Side-chain replacements in an antibody Fv against a rhodanese domain-containing protein

A tyrosine on a target helix stood out at this site, contacted by several residues of the antibody's heavy CDR-H3. The light chain covered the adjoining loop and nearby helices. The target was a rhodanese domain-containing protein from Bacillota. Binding was never measured, and all structures and outcomes described here were computational predictions.

Target sequence: MNTISIYELKKISSPIIIDIRDNYSYSISHVKNAINIPYYNLLNNYSHYLNKNKRYYLYCEEGKQSLEISKRLNAFGYDTLSITGGFISFK

Starting Fv: VH: EVQLVESGGSVVQPGRALRLSCAASGITVSSYIMYWVRQAPGKGLEWLGYINPGSDSTYYADSVKGRFTISRDNSKNTLYLQMNSLRIEDTAVYYCAKEQFDPELKAVYMDVWGQGTTVTVSS VL: QSVLTQPRSVSGSPGQSVTISCTGTSSDVWIDYPFSWYQQHPGKAPKFMIYDDRFRSSGVPDRFSGSKSGNTASLIISGLQAEDEADYYCSSVDENDLRVFGGGTQLTVL

Folding the sequences together gives this model.
């Protein structure tokens, strides 16, 4: 399972949320407490940013790119979930 | 030194058109998101719209959508506001402003403003 | 934040502190909408003062500070001086990431 809905996400205490959009998009507005790690930085350096013992919730703008990278990271032994519908779904 | 200078403000009758200019120095206008903002006499600031770098795609506030057009002439380093079907409520000082993006701080803001040009629409 | 509400006016005496509030009408609890603050003296263009809720622009005195709690931003001016008499505008973005301004607050230094 690689996805989580916002409804389910709301039930999680202190989730580690990663915004994989570019720095500009994050600077305009973002999910509270989200950490900005742009897609290509995360893809190329994930072992620098992520700990296999923690669960991460990823979002992009619409949910497509975050689902793609979540599947890839989980294939490498990470524990990630893509937030369905991306940043747009929080608005 | 970055400077923005608006010009073209005048007194016009309702229904007429007017084009404002914003001449830039110290920056290349095509590299930044550029805004138009107005301020009616005794009123607050009202965002009107912006133009994106590169693509020149534009976005407008509902109050002016369909009547105002933002454009840019890169060879003259100048931003324009074409105002059609002017109304008395369009009377204002018109400012252009530059967006600044700081990728280290992950912050976006309007750092440089022109001094404004006055448009008066009266019958 | 579709509409940003500011008090119409505030006043203070030299040396006092004043706070100017700016409240968004959106109750969106999930999204962090950064606020900025602009100062405008009569007949002058707005001057950029505060970005990302709390950081001062270059050259802005440290008696100006900003904060945010929920959807309410605050501009705090300590050690009030006569030259601080001006109009103050907050700004943020709406749900479509379009820039919005508050209605402005007139600060009078008595």
């Amino acid at each position: 399972m690689n996805t989580i809905s916002i409804y389910e996400l709301k039930k999680i205490s202190s989730p580690i949320i990663i915004d994989i959009r570019d720095n500009y998009s994050y600077s305009i507005s973002h999910v509270k407490n989200a950490i900005n790690i742009p897609y290509y930085n995360l893809l190329n350096n994930y072992s620098h940013y992520l700990n296999k013992n923690k669960r991460y919730y990823l979002y992009c703008e619409e949910g497509k790119q975050s689902l793609e990278i979540s599947k890839r990271l989980n294939a490498f032994g990470y524990d990630t979930l893509s937030i369905t519908g991306g940043f747009i779904s929080f608005k | 030194e970055v400077q923005l200078v608006e010009s073209g403000g005048s007194v016009v009758q309702p229904g007429r058109a007017l084009r404002l200019s914003c001449a830039a120095s110290g920056i290349t206008v095509s590299s930044y998101i550029m805004y138009w903002v107005r301020q009616a006499p005794g009123k607050g600031l009202e965002w009107l719209g912006y133009i994106n770098p590169g693509s020149d795609s534009t976005y407008y506030a509902d109050s002016v959508k369909g009547r105002f057009t933002i454009s840019r002439d890169n060879s003259k380093n100048t931003l324009y506001l074409q105002m059609n079907s002017l109304r008395i409520e369009d009377t204002a000082v018109y400012y252009c402003a530059k967006e600044q993006f700081d990728p280290e701080l992950k912050a976006v803001y309007m750092d440089v403003w022109g001094q404004g040009t006055t448009v008066t629409v009266s019958s | 934040q579709s509409v940003l509400t500011q008090p119409r006016s505030v006043s203070g005496s030299p040396g006092q502190s004043v706070t100017i509030s700016c409240t968004g009408t959106s109750s969106d609890v999930w999204i962090d909408y950064p606020f900025s603050w602009y100062q405008q003296h009569p007949g002058k263009a707005p001057k950029f003062m505060i970005y990302d809720d709390r950081f001062r622009s270059s050259g802005v005195p440290d008696r100006f500070s900003g904060s945010k709690s929920g959807n309410t931003a605050s501009l705090i001016i300590s050690g009030l001086q006569a030259e601080d008499e001006a109009d103050y505008y907050c700004s943020s973005v709406d749900e479509n990431d379009l820039r919005v301004f508050g209605g402005g607050t007139q600060l009078t230094v008595l």

Numbering ran sequentially along each chain. Binder residues are labelled heavy or light, and unlabelled residues belong to the target. Each trial was built on and compared with the baseline, the best design up to that point.

Trial 1. Heavy E99L replaced a CDR-H3 glutamate that lay against target Tyr24 and hydrogen-bonded to it. In the prediction, the replacement seemed unfavorable to binding and was dropped. Leucine still touched the tyrosine, and heavy Ile33 moved into contact, but the hydrogen bond was gone. Nonpolar contact apparently could not make up for it.

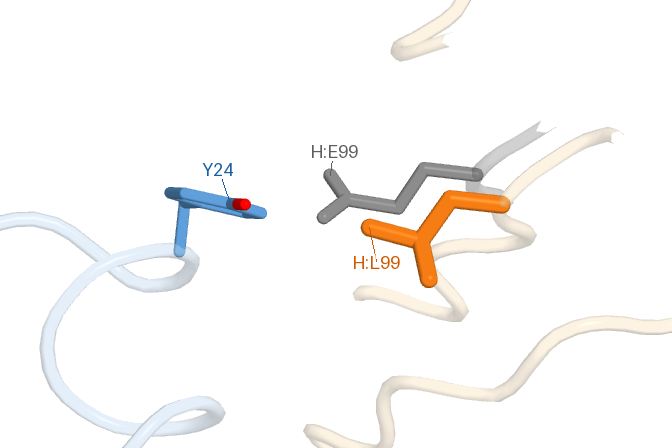
Heavy E99L beside target Tyr24, with the old side chain gray, the new one orange and the target blue. The close-ups each come from a single predicted structure, whose polar contacts are dashed; the text follows the consensus of the predictions, so the two can differ.

Trial 2. Light V29D changed a CDR-L1 valine whose backbone hydrogen-bonded to target Lys32. The variant was predicted to be a better binder and became the baseline. Aspartate made the same backbone bond, so the contacts did not explain the gain. A negative charge near the lysine may have helped.

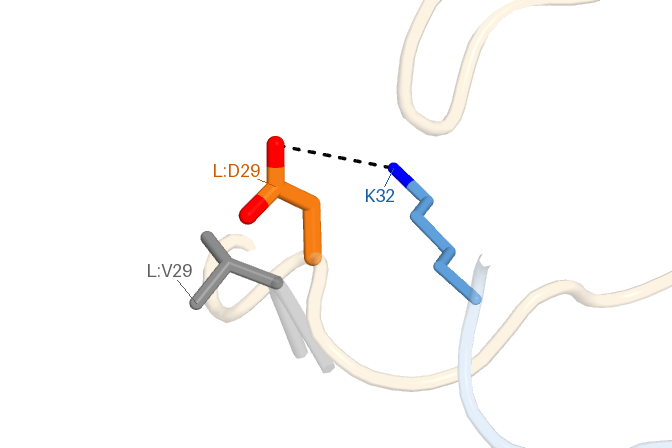
Light V29D with target Lys32.

Trial 3. Heavy I33N/Q100S changed a CDR-H1 isoleucine that grazed target Tyr24 and a CDR-H3 glutamine with no lasting target contact. Predicted recognition was about equal to the baseline's, and the pair was not kept. Heavy Asn33 hydrogen-bonded to Tyr24, while the serine made no steady contact. The added bond may have been worth little, or been offset by the other replacement.

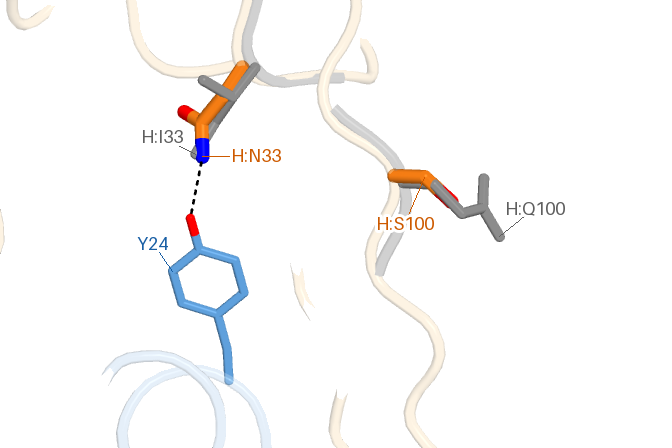
Heavy I33N/Q100S with target Tyr24.

Trial 4. Light D28Y/D32F replaced two CDR-L1 aspartates. Light Asp28 brushed target Lys10, while light Asp32 lay against His30 and Lys32 and paired backbones with His30. The modelled interaction was far weaker, and the baseline stood. The variant could not be placed reliably on the target. Trading small acids for bulky rings near lysines may have cost both fit and charge complementarity.

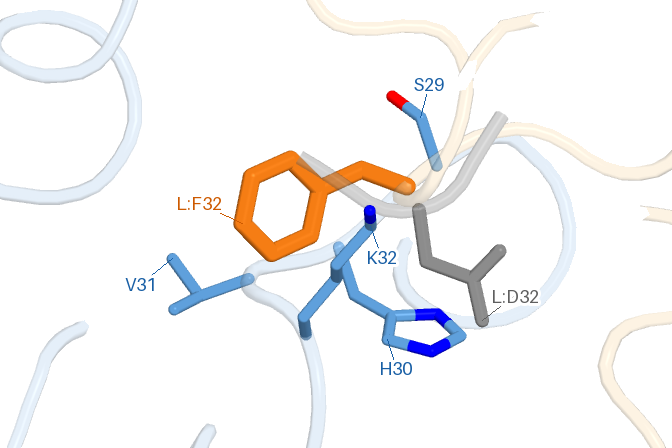
Light D32F, laid onto the baseline pose, with target Ser29, His30, Val31 and Lys32.

Trial 5. Light P34R replaced a CDR-L1 proline resting on target Ile28. The binder was impaired in predicted binding, and the replacement was discarded. Arginine only skimmed Ser27, Ile28 and His30. A long, charged side chain was probably a poor substitute for a compact ring that both met the isoleucine and restrained the loop.

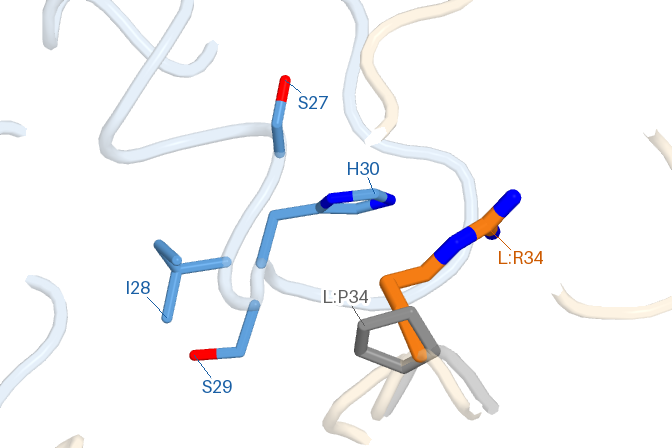
Light P34R with target Ser27, Ile28, Ser29 and His30.

Trial 6. Heavy F101H/A107V altered CDR-H3, where the phenylalanine covered target Asn23, Tyr24 and Ser27 and the alanine just reached Ser27. The pair appeared unfavorable to computed binding and was set aside. Histidine still touched Asn23 and Tyr24 and hydrogen-bonded to Asn23 and Ser27, while valine remained peripheral. The heavy Pro103 backbone also bonded to Asn23, but light Asp32 lost its packing against His30. The extra polar bonds may not have repaid the loss of a hydrophobic ring, though the valine could have contributed.

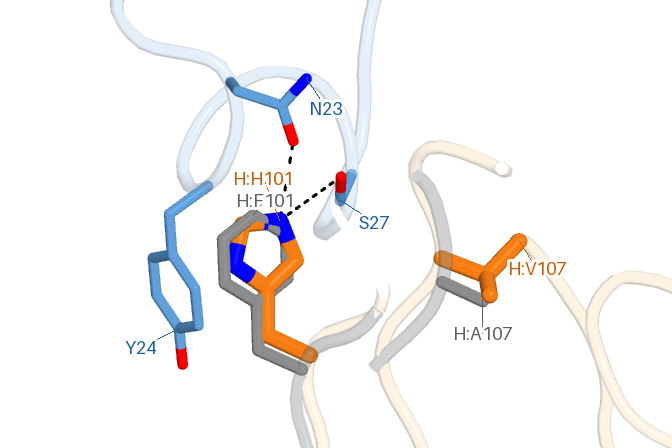
Heavy F101H/A107V with target Asn23, Tyr24 and Ser27.

Trial 7. Heavy F101L came with light D97N. The phenylalanine lay across target Asn23, Tyr24 and Ser27, and the CDR-L3 aspartate touched Ile28, hydrogen-bonded to Ser29 and formed a salt bridge with Lys91. The variant was predicted to be a much worse binder and was not retained. Leucine made only glancing contact, and neutral asparagine kept just the Ile28 contact. Losing the ring, the charge or both could account for the drop.

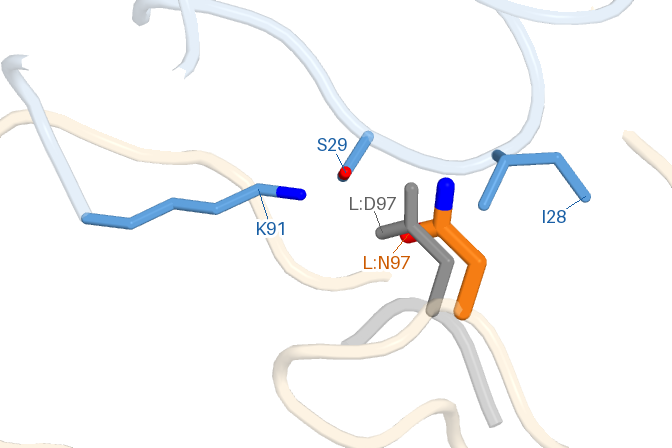
Light D97N with target Ile28, Ser29 and Lys91.

Trial 8. Heavy K106R was paired with light I31W. The CDR-H3 lysine lay along target Tyr26 and Asn36, with a backbone hydrogen bond to Ser27, and the CDR-L1 isoleucine nestled against Phe87, Phe90 and Lys91. Modelled recognition was far poorer, leaving the baseline unchanged. No dependable binding arrangement emerged. Tryptophan may have been too large for the isoleucine's place, although neither replacement was tried alone.

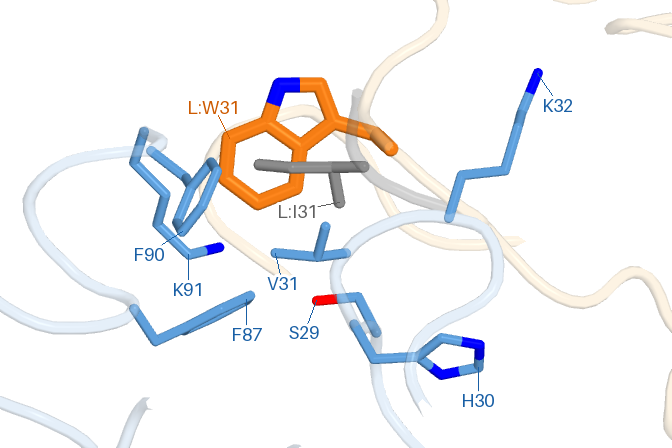
Light I31W with target Ser29 through Lys32, Phe87, Phe90 and Lys91.

Trial 9. Heavy I33N was combined with light F35K. The isoleucine grazed target Tyr24, and the CDR-L1 phenylalanine had no persistent target contact. The predicted interaction was stronger, and both replacements entered the baseline. Heavy Asn33 again hydrogen-bonded to Tyr24, light Lys35 made no steady contact, and light Pro34 eased off Ile28. Since the same bond brought no net gain in trial 3, the lysine may have helped indirectly, but the contacts did not settle this.

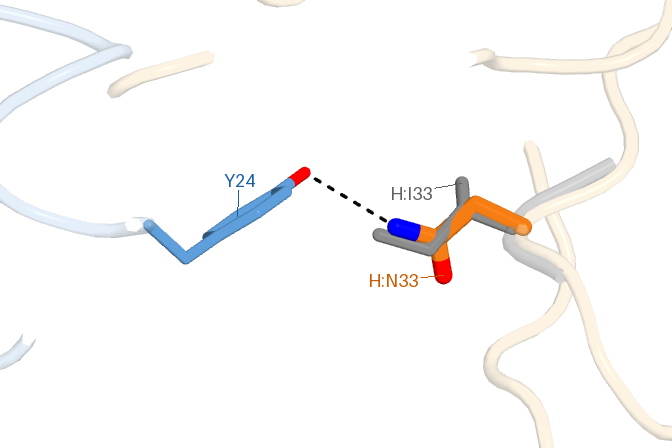
Heavy I33N with target Tyr24.

Trial 10. Heavy P103A accompanied light D97T. The CDR-H3 proline brushed target Asn23, while the aspartate touched Ile28 and formed a salt bridge with Lys91. The binder was impaired in computed binding, and the pair was dropped. Alanine lost touch with the target, and threonine scarcely reached Ile28 or Lys91. As in trial 7, the missing salt bridge was a plausible cause, though removing proline might also have loosened CDR-H3.

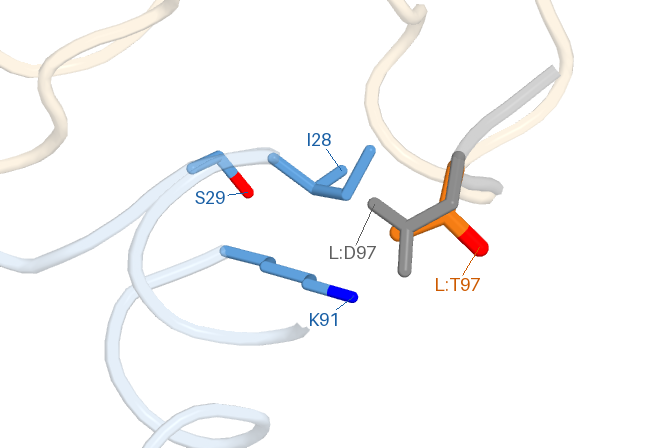
Light D97T with target Ile28, Ser29 and Lys91.

Trial 11. Light Y33H replaced a CDR-L1 tyrosine that lay against target Ser29. The replacement seemed unfavorable to predicted binding and was not carried forward. Histidine made only faint contact with the serine, suggesting that the larger ring was needed to cover this part of the target loop.

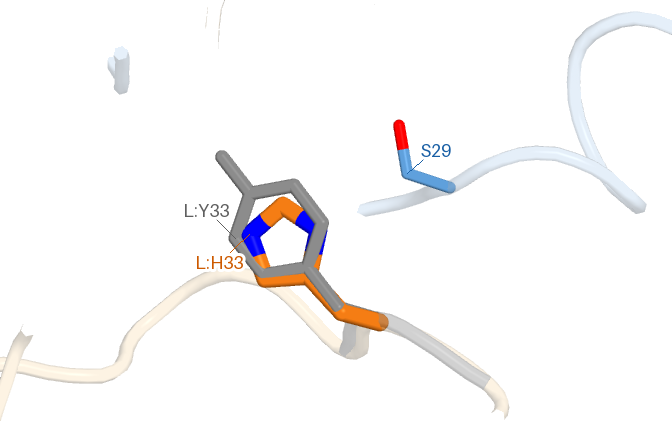
Light Y33H with target Ser29.

Trial 12. Light W30E/P34N changed CDR-L1. The tryptophan contacted target Leu9, Lys10, Val31 and Phe90 and paired backbones with Lys32, while the proline now only skimmed Ser27, Ile28 and Ser29. The variant was modelled as a far worse binder and was discarded. Glutamate kept the backbone bond and formed a salt bridge with Lys10 but left the hydrophobic residues uncovered. Asparagine bonded to the Ser27 backbone. The binder shifted, breaking the hydrogen bonds from heavy Lys106 to Ser27 and light Asp32 to His30, along with the light Asp97 contact with Ile28. Loss of a hydrophobic anchor, a loop restraint or both probably outweighed the new bonds.

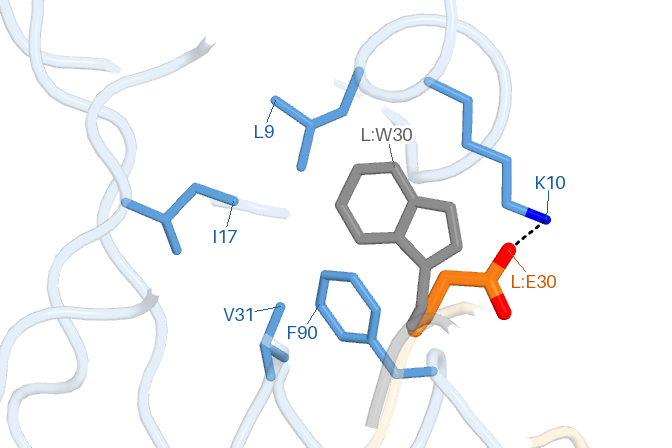
Light W30E with target Leu9, Lys10, Ile17, Val31 and Phe90.

Trial 13. Heavy F101L/P103T replaced the phenylalanine over target Asn23, Tyr24 and Ser27 and the proline at the edge of Asn23. Predicted recognition was poorer, and the baseline stayed. Leucine held only Tyr24, and threonine remained marginal. A branched side chain apparently covered less of this helix than the flat ring, though the proline's loss may also have counted.

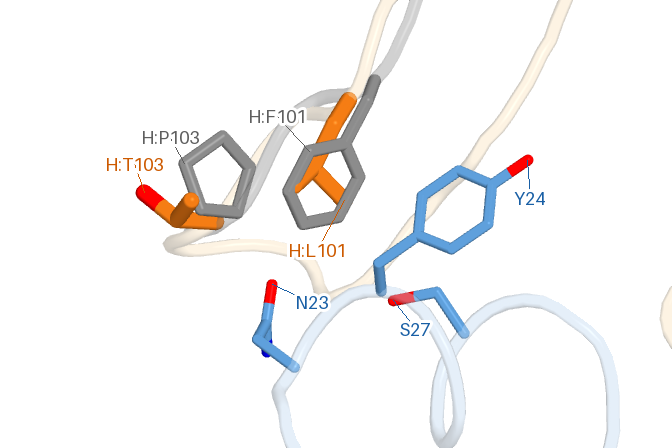
Heavy F101L/P103T with target Asn23, Tyr24 and Ser27.

Trial 14. Heavy F101S/V108G shrank the same phenylalanine and a CDR-H3 valine seated against target Tyr24 and Ile28. The computed interaction was much weaker, and neither replacement was kept. Serine made no steady contact, and glycine hardly reached Tyr24. Heavy Lys106 lost Tyr26 and Ser27, and light Glu95 lost its backbone bond to Lys91, although light Pro34 gained contact with His30. Stripping nonpolar bulk from CDR-H3 probably unsettled the wider interface.

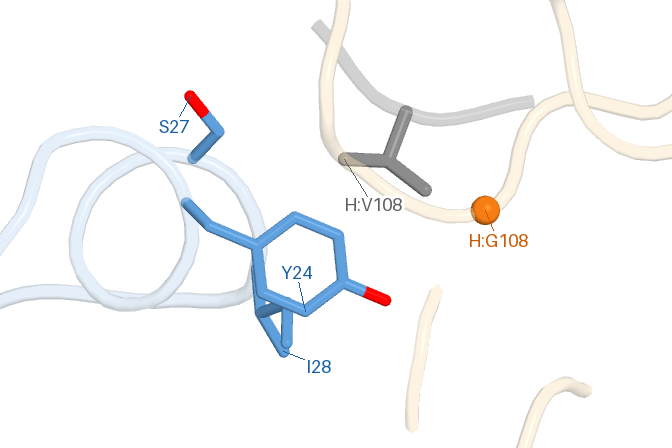
Heavy V108G with target Tyr24, Ser27 and Ile28.

Trial 15. Light D28Q/P34N replaced an aspartate that by now formed a salt bridge with target Lys10 and the proline skimming Ser27, Ile28 and Ser29. The binder was severely impaired in predicted binding, and the pair was set aside. Glutamine only grazed Lys10. As in trial 12, asparagine bonded to the Ser27 backbone while light Asp32 lost a hydrogen bond to His30. The repetition suggested that proline helped shape CDR-L1, although the lost charge could also have mattered.

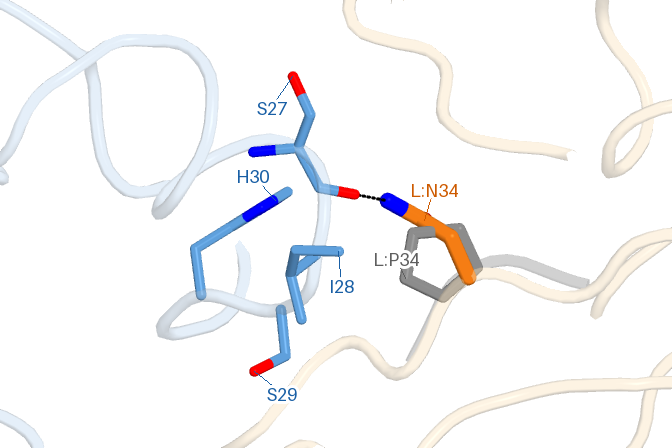
Light P34N with target Ser27, Ile28, Ser29 and His30.

Trial 16. Heavy K106R came with light V93H. The lysine lay along target Tyr26 with its backbone bonded to Ser27, and the CDR-L3 valine touched Ile28. The pair appeared favorable to modelled binding and became the baseline. Arginine kept the lysine's contacts and hydrogen-bonded to both the backbone and side chain of Asn36. Histidine still met Ile28, and heavy Pro103 settled against Asn23. The guanidinium group, with its several donors, offered a plausible explanation, but its share was not isolated. Its presence here also pointed to light I31W as the likelier problem in trial 8.

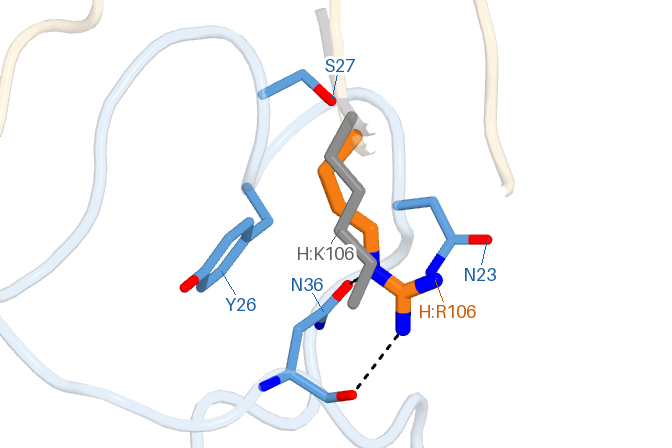
Heavy K106R with target Asn23, Tyr26, Ser27 and Asn36.

The best design overall carried heavy I33N/K106R and light V29D/F35K/V93H. It was predicted to bind far better than the starting Fv, with a confidently modelled interface.

Final Fv: VH: EVQLVESGGSVVQPGRALRLSCAASGITVSSYNMYWVRQAPGKGLEWLGYINPGSDSTYYADSVKGRFTISRDNSKNTLYLQMNSLRIEDTAVYYCAKEQFDPELRAVYMDVWGQGTTVTVSS VL: QSVLTQPRSVSGSPGQSVTISCTGTSSDDWIDYPKSWYQQHPGKAPKFMIYDDRFRSSGVPDRFSGSKSGNTASLIISGLQAEDEADYYCSSHDENDLRVFGGGTQLTVL

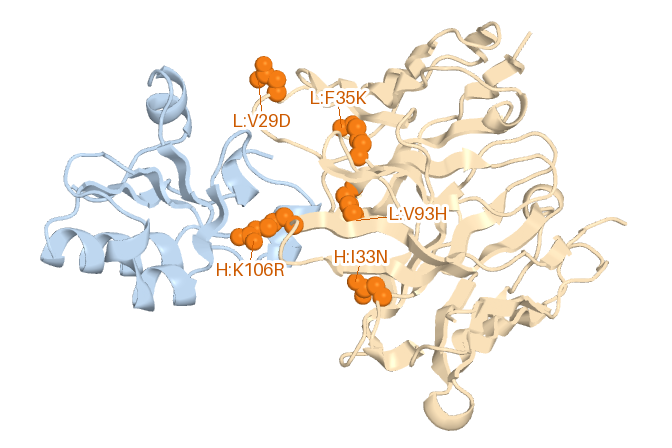
The final complex, with the target pale blue, the binder pale orange and side chains differing from the start as orange spheres.

For this target, the predictions favored surrounding Tyr24 with a hydrogen-bonding glutamate at heavy 99, an aromatic ring at heavy 101 and a nonpolar side chain at heavy 108. Asparagine at heavy 33 and arginine at heavy 106 added bonds to Tyr24 and Asn36, though their benefit was seen only alongside light F35K and light V93H, respectively.

On the light chain, they favored tryptophan at 30 and isoleucine at 31 against the hydrophobic patch around target Phe90, tyrosine at 33 over Ser29, and proline at 34. Aspartates at light 28, 29, 32 and 97 suited a surface bearing Lys10, Lys32 and Lys91. Of these light-chain preferences, only those at 29, 33 and 34 rested on single replacements.

The predictions argued against neutralizing those acids, crowding light 31 or 32 with larger rings, removing the light 34 proline, and giving up hydrophobic coverage for an extra hydrogen bond or salt bridge.